# Substitutions in a minibinder against a Fulvivirga HTH-type transcriptional regulator

The target was an HTH-type transcriptional regulator from Fulvivirga.

Target sequence: MQFDEAKEEFIKNWGALGTSWGINKTVAQIFALLMISPRELSVEEIMEELQISRGNVSMNLRTLIDWGLVYKTTHKGERKEYFYCERDIWAVTRKVAEVRKNREIQPVVKVLEQVSQLEGKETEETKEFKRVMNELLEVVRTTDQTLTYFINSDRTWVSKTILEFLKNKKG

Starting binder sequence: NKDSIIEILKFLISEMKFPIEFQESLVKIYKKMIESDDSDEYEDIYDEAKDSLDELKDFYDELIEMLDEIEN

This is the structural model for those sequences.
């Protein structure tokens, strides 16, 4: 298999795998392209490699930059912008974990906050409902804060903290 | 509390699957790049990718062990 064929297959497969992980196909393909490229790429180079429009590239690059996975640079004496990706896989892992946590947990928090503020005549049923919803909201908020803390913590510290907890539990 | 630690471990284990699969694919493609080109540029990247994959797998295995211990 020639290199160009292997490159195309890798990018195609990562587009599909990204979708299975809930990541936009083009976002995953741009990231994969940047990871296997030995140098930073311009928008025009990404357009050519992926055969997509400038608007599509620019939109998905913005997503990757907002996630902290892609960086923008320029060369001395040039106005043209070039892009490269985060290559520290641990930093990538943390940033992807944060994006997924926010996507999965924040909507639940919003719904629970809304339903805990129900208006209308208070009955014993609505009081009990609000009480239960507020208890769930507290659990979800605590979980969200704890996950955010661990995601942004050093890997060694995370392992040590969990191990210390397990030691206290098992004895 | 115990339920919170279990949920944190399950979340971290789930999140490790993506970078492991990605890094496994990178190792494969870098190996093919070396085979198709005599450039030394890809050899260093390949070695780094393999080392990173080993680190990811070690941490994943550690998380699995921690979860098994707390659930038993």
């Amino acid at each position: 298999m020639q290199f160009d064929e292997a490159k195309e297959e890798f990018i195609k497969n990562w587009g599909a795998l990204g979708t299975s992980w809930g990541i936009n196909k083009t976002v995953a393909q741009i990231f994969a392209l940047l990871m296997i490229s030995p140098r930073e790429l311009s928008v025009e180079e990404i357009m050519e490699e992926l055969q997509i429009s400038r608007g599509n590239v620019s939109m998905n690059l913005r997503t990757l930059i907002d996630w902290g996975l892609v960086y923008k640079t320029t060369h001395k004496g040039e106005r043209k912008e070039y892009f490269y990706c985060e290559r520290d896989i641990w930093a990538v892992t943390r940033k992807v974990a944060e994006v997924r946590k926010n996507r999965e947990i924040q909507p639940v928090v919003k719904v629970l906050e809304q339903v805990s503020q129900l208006e209308g005549k208070e009955t014993e049923e609505t009081k009990e409902f609000k009480r239960v919803m507020n208890e769930l909201l507290e659990v979800v908020r605590t979980t969200d804060q704890t996950l955010t803390y661990f995601i942004n913590s050093d890997r060694t510290w995370v392992s040590k903290t969990i191990l210390e907890f397990l030691k206290n539990k098992k004895g | 509390n115990k339920d919170s630690i279990i949920e944190i471990l399950k979340f971290l284990i789930s999140e490790m699957k993506f970078p492991i699969e990605f890094q496994e694919s990178l190792v494969k493609i870098y190996k093919k790049m070396i085979e198709s080109d005599d450039s030394d540029e890809y050899e260093d990247i390949y070695d780094e990718a393999k080392d990173s994959l080993d680190e990811l797998k070690d941490f994943y295995d550690e998380l699995i062990e921690m979860l098994d211990e707390i659930e038993n």

All structures and binding outcomes described here were computed, and none was measured.

## Step 1: S52→V

Predicted binding was essentially unchanged by S52→V, in helix 2 of the binder. Serine and valine both only grazed target I89, suggesting that valine was too short for its added hydrophobicity to matter. The starting design remained the running best.

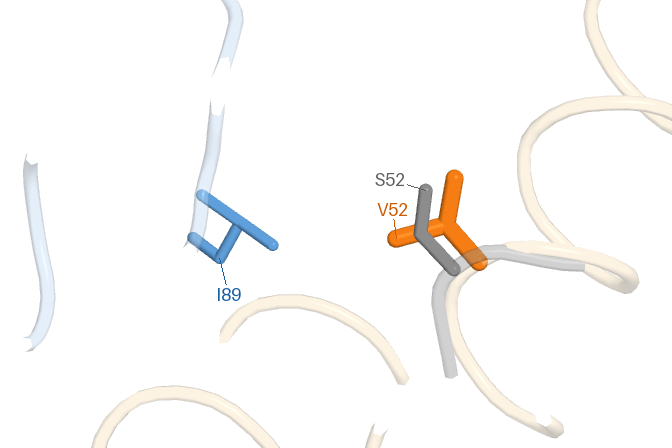
Binder S52→V beside target I89, with the old side chain in gray, the new one in orange and the target residue in blue. Here and below, any dashes link polar atoms that lie close in one sampled model; the text follows the consensus of the predictions, so the two can differ.

## Step 2: F18→E and I29→V

Together, F18→E and I29→V in binder helix 1 left the modelled interface about as good as before. F18 had rested against target W14, W21 and V96, whereas glutamate lay against target L17 and W21, hydrogen-bonded to W21 and formed a salt bridge with R100. At binder position 29, valine kept target F10 but exchanged A6 for I36, and binder Y42 gained contact with target P38. The new polar bonds may have offset lost aromatic packing, although neither substitution was tested alone. Neither was kept.

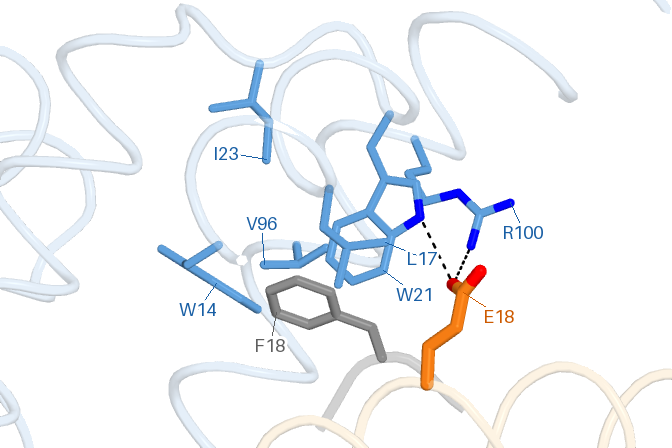
Binder F18→E with target W14, L17, W21, V96 and R100.

## Step 3: F59→R

With F59→R in helix 2, the binder was predicted to bind more weakly. Phenylalanine had lain against target W90 and R155. The variant could not be placed reliably on the target, so its contacts were unknown, but a positive charge probably suited a site between a tryptophan and another arginine poorly. F59 was retained.

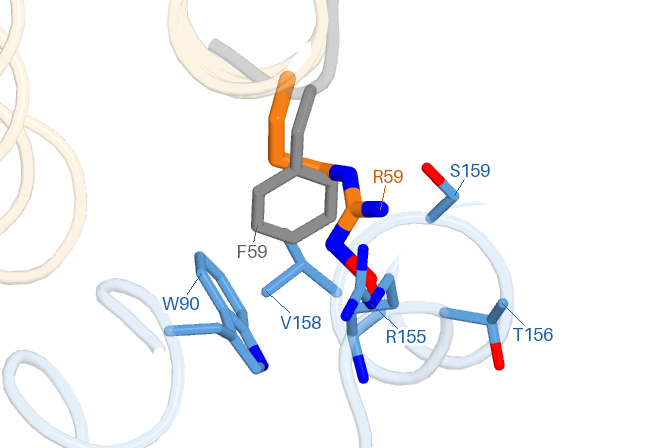
Binder F59→R with target W90, R155, V158 and S159.

## Step 4: K32→R and I70→S

Combining K32→R in binder helix 1 with I70→S in helix 2 made little difference to predicted binding. Arginine, like lysine, merely brushed target M1 and A6. Binder I70 had leaned on target L166, while serine made only glancing contact with L166 and K169. Both positions appeared tolerant of these changes, and the running best stayed the same.

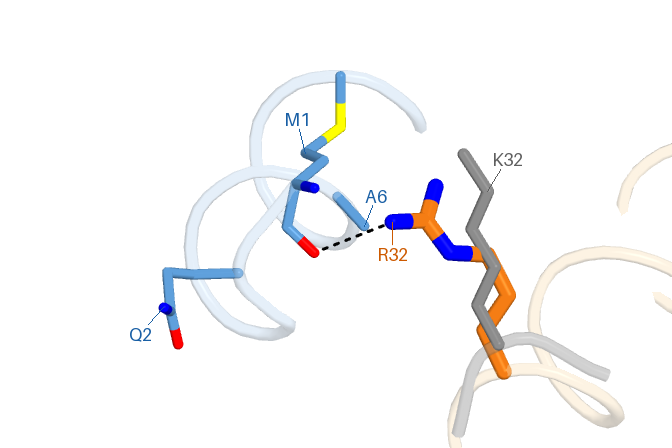
Binder K32→R near target M1, Q2 and A6.

## Step 5: L56→Q and E62→P

The modelled interface deteriorated when L56→Q and E62→P were introduced into binder helix 2. L56 had nestled against target I89 and W90, and E62 had skimmed target S159 and L163. No dependable arrangement of the new complex emerged. A polar amide could have disturbed the hydrophobic contact, and proline could have distorted the helix, but their effects were not separable. Both were discarded.

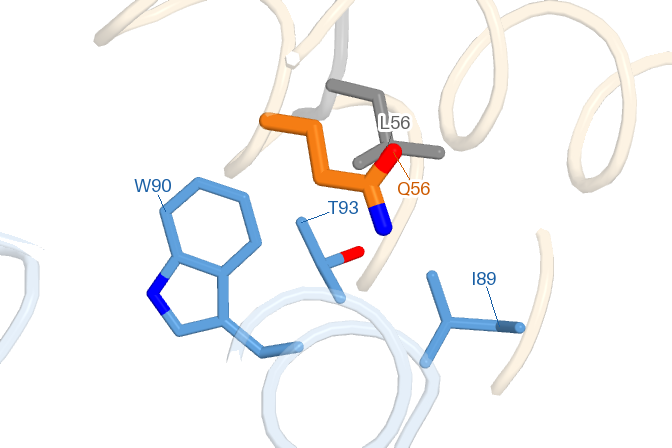
Binder L56→Q with target I89, W90 and T93.

## Step 6: L26→V and M66→Q

A binder carrying L26→V in helix 1 and M66→Q in helix 2 was predicted to bind more tightly. Valine preserved leucine's contacts with target F10 and M35. M66 had sat among target S159, I162, L163 and L166, whereas glutamine lay along K167; binder F59 also lost contact with target R155. A polar side chain may have suited the lysine's surroundings, but the contacts did not clearly explain the gain or assign it to either substitution. This design became the running best.

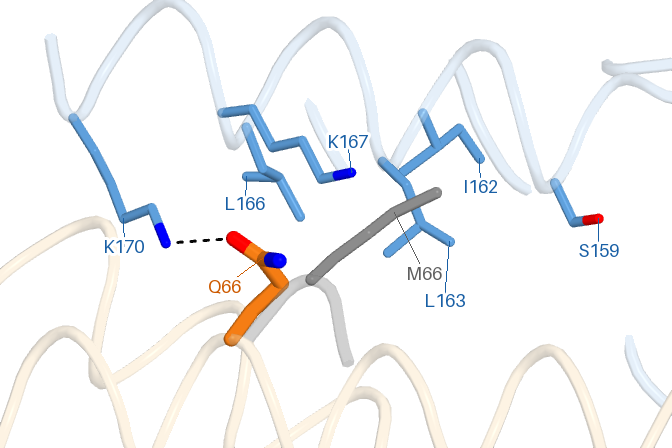
Binder M66→Q with target S159, I162, L163, L166 and K167.

## Step 7: F11→V

F11→V, in binder helix 1, was expected to enhance affinity. In the running best, phenylalanine had contacted target L147, and valine reached both T143 and L147. Elsewhere, binder E7, I8 and K32 gained contacts with target V139, L166 and A6, respectively. The smaller side chain plausibly let the helix settle closer to the target. The substitution was carried forward.

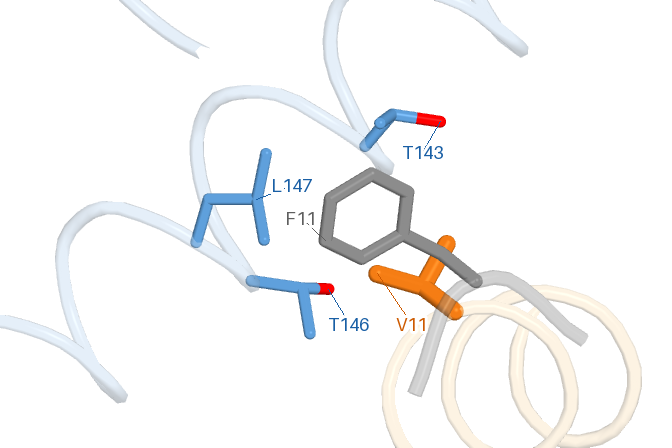
Binder F11→V with target T143, T146 and L147.

## Step 8: F18→M

Predicted binding was improved by F18→M in binder helix 1. Phenylalanine had by now been touching target W14, W21 and I23. Methionine kept only the tryptophans, and binder E7 lost target V139, so added contacts were not the explanation. A flexible, nonpolar chain may have fitted the tryptophan rings better; the tolerance of glutamate in step 2 had also suggested that an aromatic residue was dispensable here. M18 joined the running best.

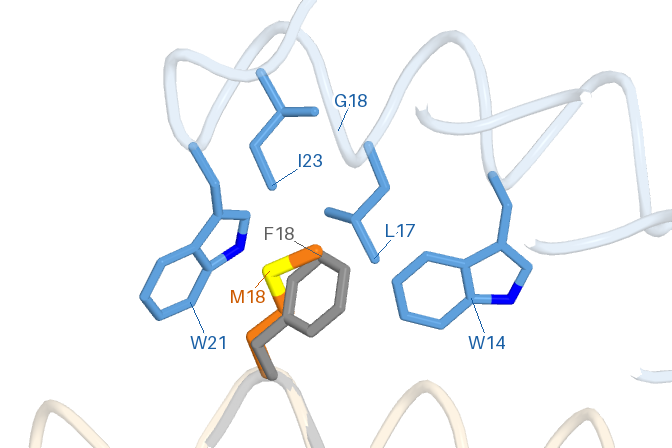
Binder F18→M with target W14, L17, W21 and I23.

## Step 9: E55→A

E55→A, in binder helix 2, was expected to reduce affinity. Glutamate had formed a hydrogen bond with target W90, whereas alanine held no consistent contact with the target. A methyl group cannot accept a hydrogen bond from the indole NH of tryptophan, which was the likely cause of the loss. E55 was retained.

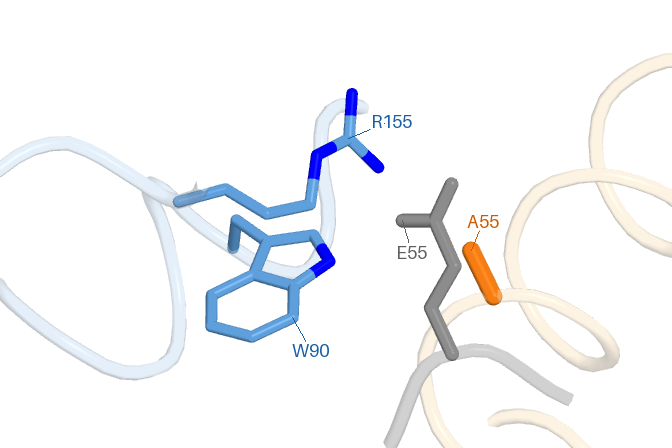
Binder E55→A with target W90 and R155.

## Step 10: F59→Y

Predicted binding was reduced by F59→Y in binder helix 2. Phenylalanine had engaged target W90, S159, I162 and L163; tyrosine kept W90 and S159 but lost the aliphatic partners. Taken with the arginine of step 3, this suggested that the site accommodated polar groups poorly, even a hydroxyl on an otherwise identical ring. The substitution was dropped.

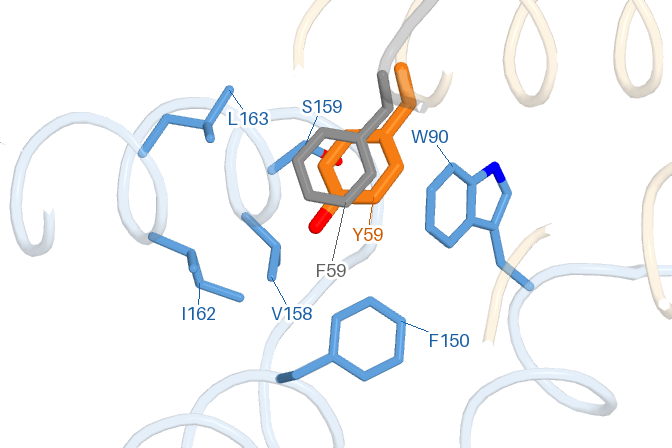
Binder F59→Y with target W90, S159, I162 and L163.

## Step 11: I8→Q

The modelled interface improved with I8→Q in binder helix 1. Isoleucine had contacted target L166, and glutamine held that contact while extending to T142, T146 and K169. Its longer reach and polar tip probably suited this mixed surface of threonines, leucine and lysine, although no hydrogen bond was seen. The variant became the running best.

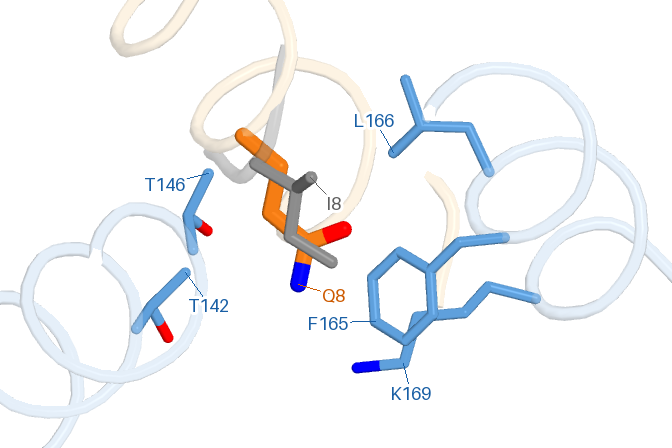
Binder I8→Q with target T142, T146, L166 and K169.

## Step 12: E21→L, E41→Q and S52→R

With E21→L in helix 1, E41→Q in the loop and S52→R in helix 2, the binder was predicted to bind more tightly. Positions 21 and 41 kept their respective partners, target W14 and P38. Serine had only skirted target I89 and W90, while arginine lay against I89, though near the like charge of target R155. Binder P19, L63 and Q66 picked up target I89, L163 and K167, respectively, and binder F59 lost target I162.

Leucine may have matched the tryptophan face better than glutamate did, and arginine's long stem may have supplied the reach that valine lacked in step 1. No substitution could be credited individually, and all three were carried forward.

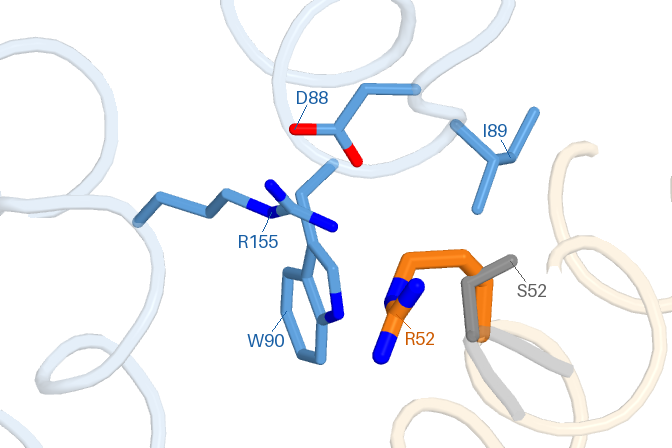
Binder S52→R with target D88, I89, W90 and R155.

## Step 13: E62→D

E62→D, in binder helix 2, had no appreciable effect on predicted affinity. Glutamate had touched target L163 and formed a salt bridge with K167, while the shorter aspartate made no lasting contact. Binder F59 meanwhile traded target L163 for V158 and I162. Either the salt bridge contributed little or this repacking compensated for it. The running best kept E62.

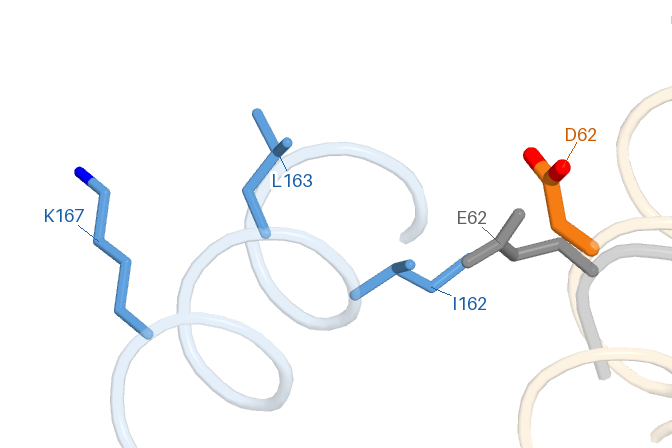
Binder E62→D with target I162, L163 and K167.

## Step 14: Q41→F

Predicted binding held about level after Q41→F in the binder loop. Both side chains rested on target P38. Binder S25 gained a hydrogen bond to target W14, and binder D38 and F59 reached target P38 and V158, respectively. In exchange, binder Y30 lost its hydrogen bond to target R87, and binder F59 and L63 parted from target L163. These changes may have cancelled out, and Q41 was retained.

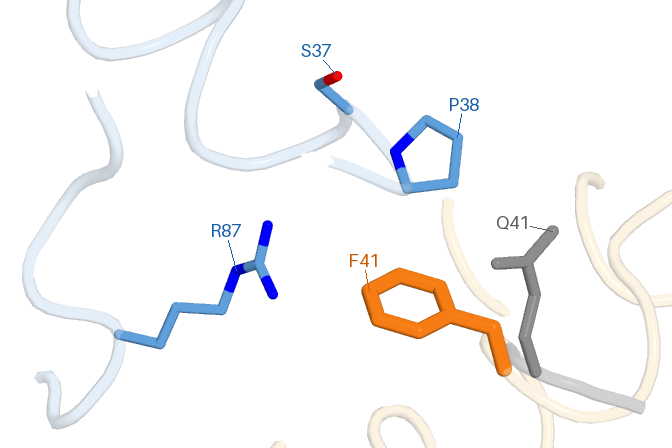
Binder Q41→F with target S37, P38 and R87.

## Step 15: Y30→I

The modelled interface deteriorated sharply with Y30→I in binder helix 1. Tyrosine had lain against target I36 while hydrogen-bonding to the M35 backbone and to R87. Isoleucine preserved only the I36 contact. Binder I45 gained target I36 and P38, and binder E48 gained target R87, but binder I5, Q8 and P19 lost target K170, L166 and I89, respectively. Such distant losses suggested that the tyrosine helped set the position of the whole helix. The substitution was rejected.

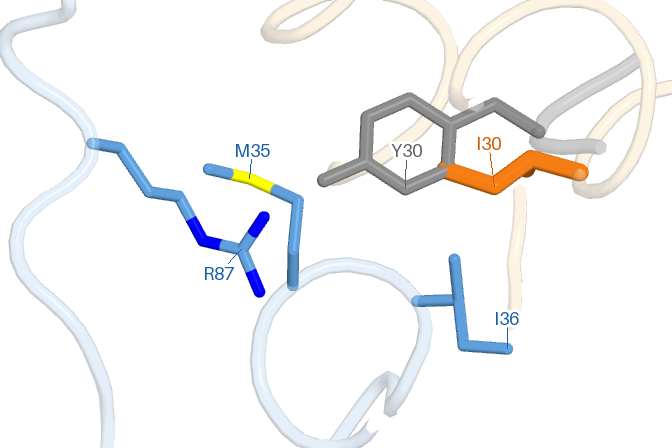
Binder Y30→I with target M35, I36 and R87.

## The final design

The overall best design was that of step 12, which was predicted to bind far more tightly than the start and had a confidently modelled interface. It carried I8→Q, F11→V, F18→M, E21→L, L26→V, E41→Q, S52→R and M66→Q.

Final binder sequence: NKDSIIEQLKVLISEMKMPILFQESVVKIYKKMIESDDSDQYEDIYDEAKDRLDELKDFYDELIEQLDEIEN

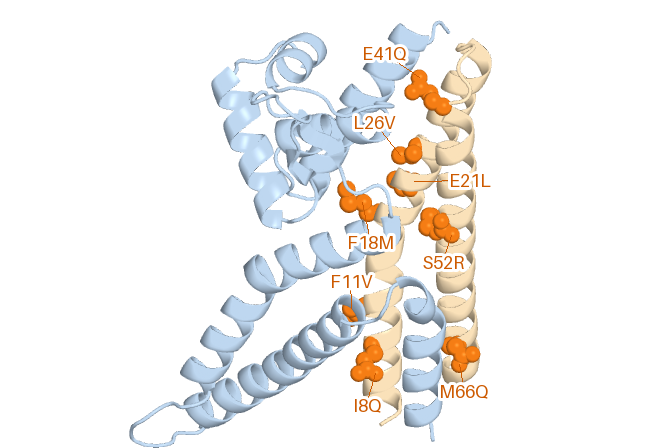
The final complex, with the target in pale blue, the binder in pale orange and side chains that differ from the start as orange spheres.

## What the predictions favored

The predictions favored a largely nonpolar binder face, secured by well-placed hydrogen bonds. In helix 1, binder M18, L21, F22, V26 and I29 covered the hydrophobic patch around target F10, W14, W21 and M35. Flexible methionine was preferred to phenylalanine at position 18, compact valine to phenylalanine at 11, and polar glutamine to isoleucine at 8. Binder F22 and the salt bridge from binder E15 to target R100 were present in both the starting and final models but were never tested.

In helix 2, binder L56 and F59 lay against target W90 and its neighbors, and position 59 favored a nonpolar ring. The clearest polar preferences were tyrosine at binder position 30, bonding to the target's M35 backbone and R87, and a hydrogen-bond acceptor such as glutamate at 55, facing target W90. Binder positions 32, 41 and 70 tolerated the changes tried, and position 62 accepted aspartate.

The substitutions to avoid, by these predictions, were those that removed the hydrogen bonds of binder E55 or especially Y30, those that brought a charge or hydroxyl to position 59, and the pairing of a polar residue at 56 with a proline within helix 2.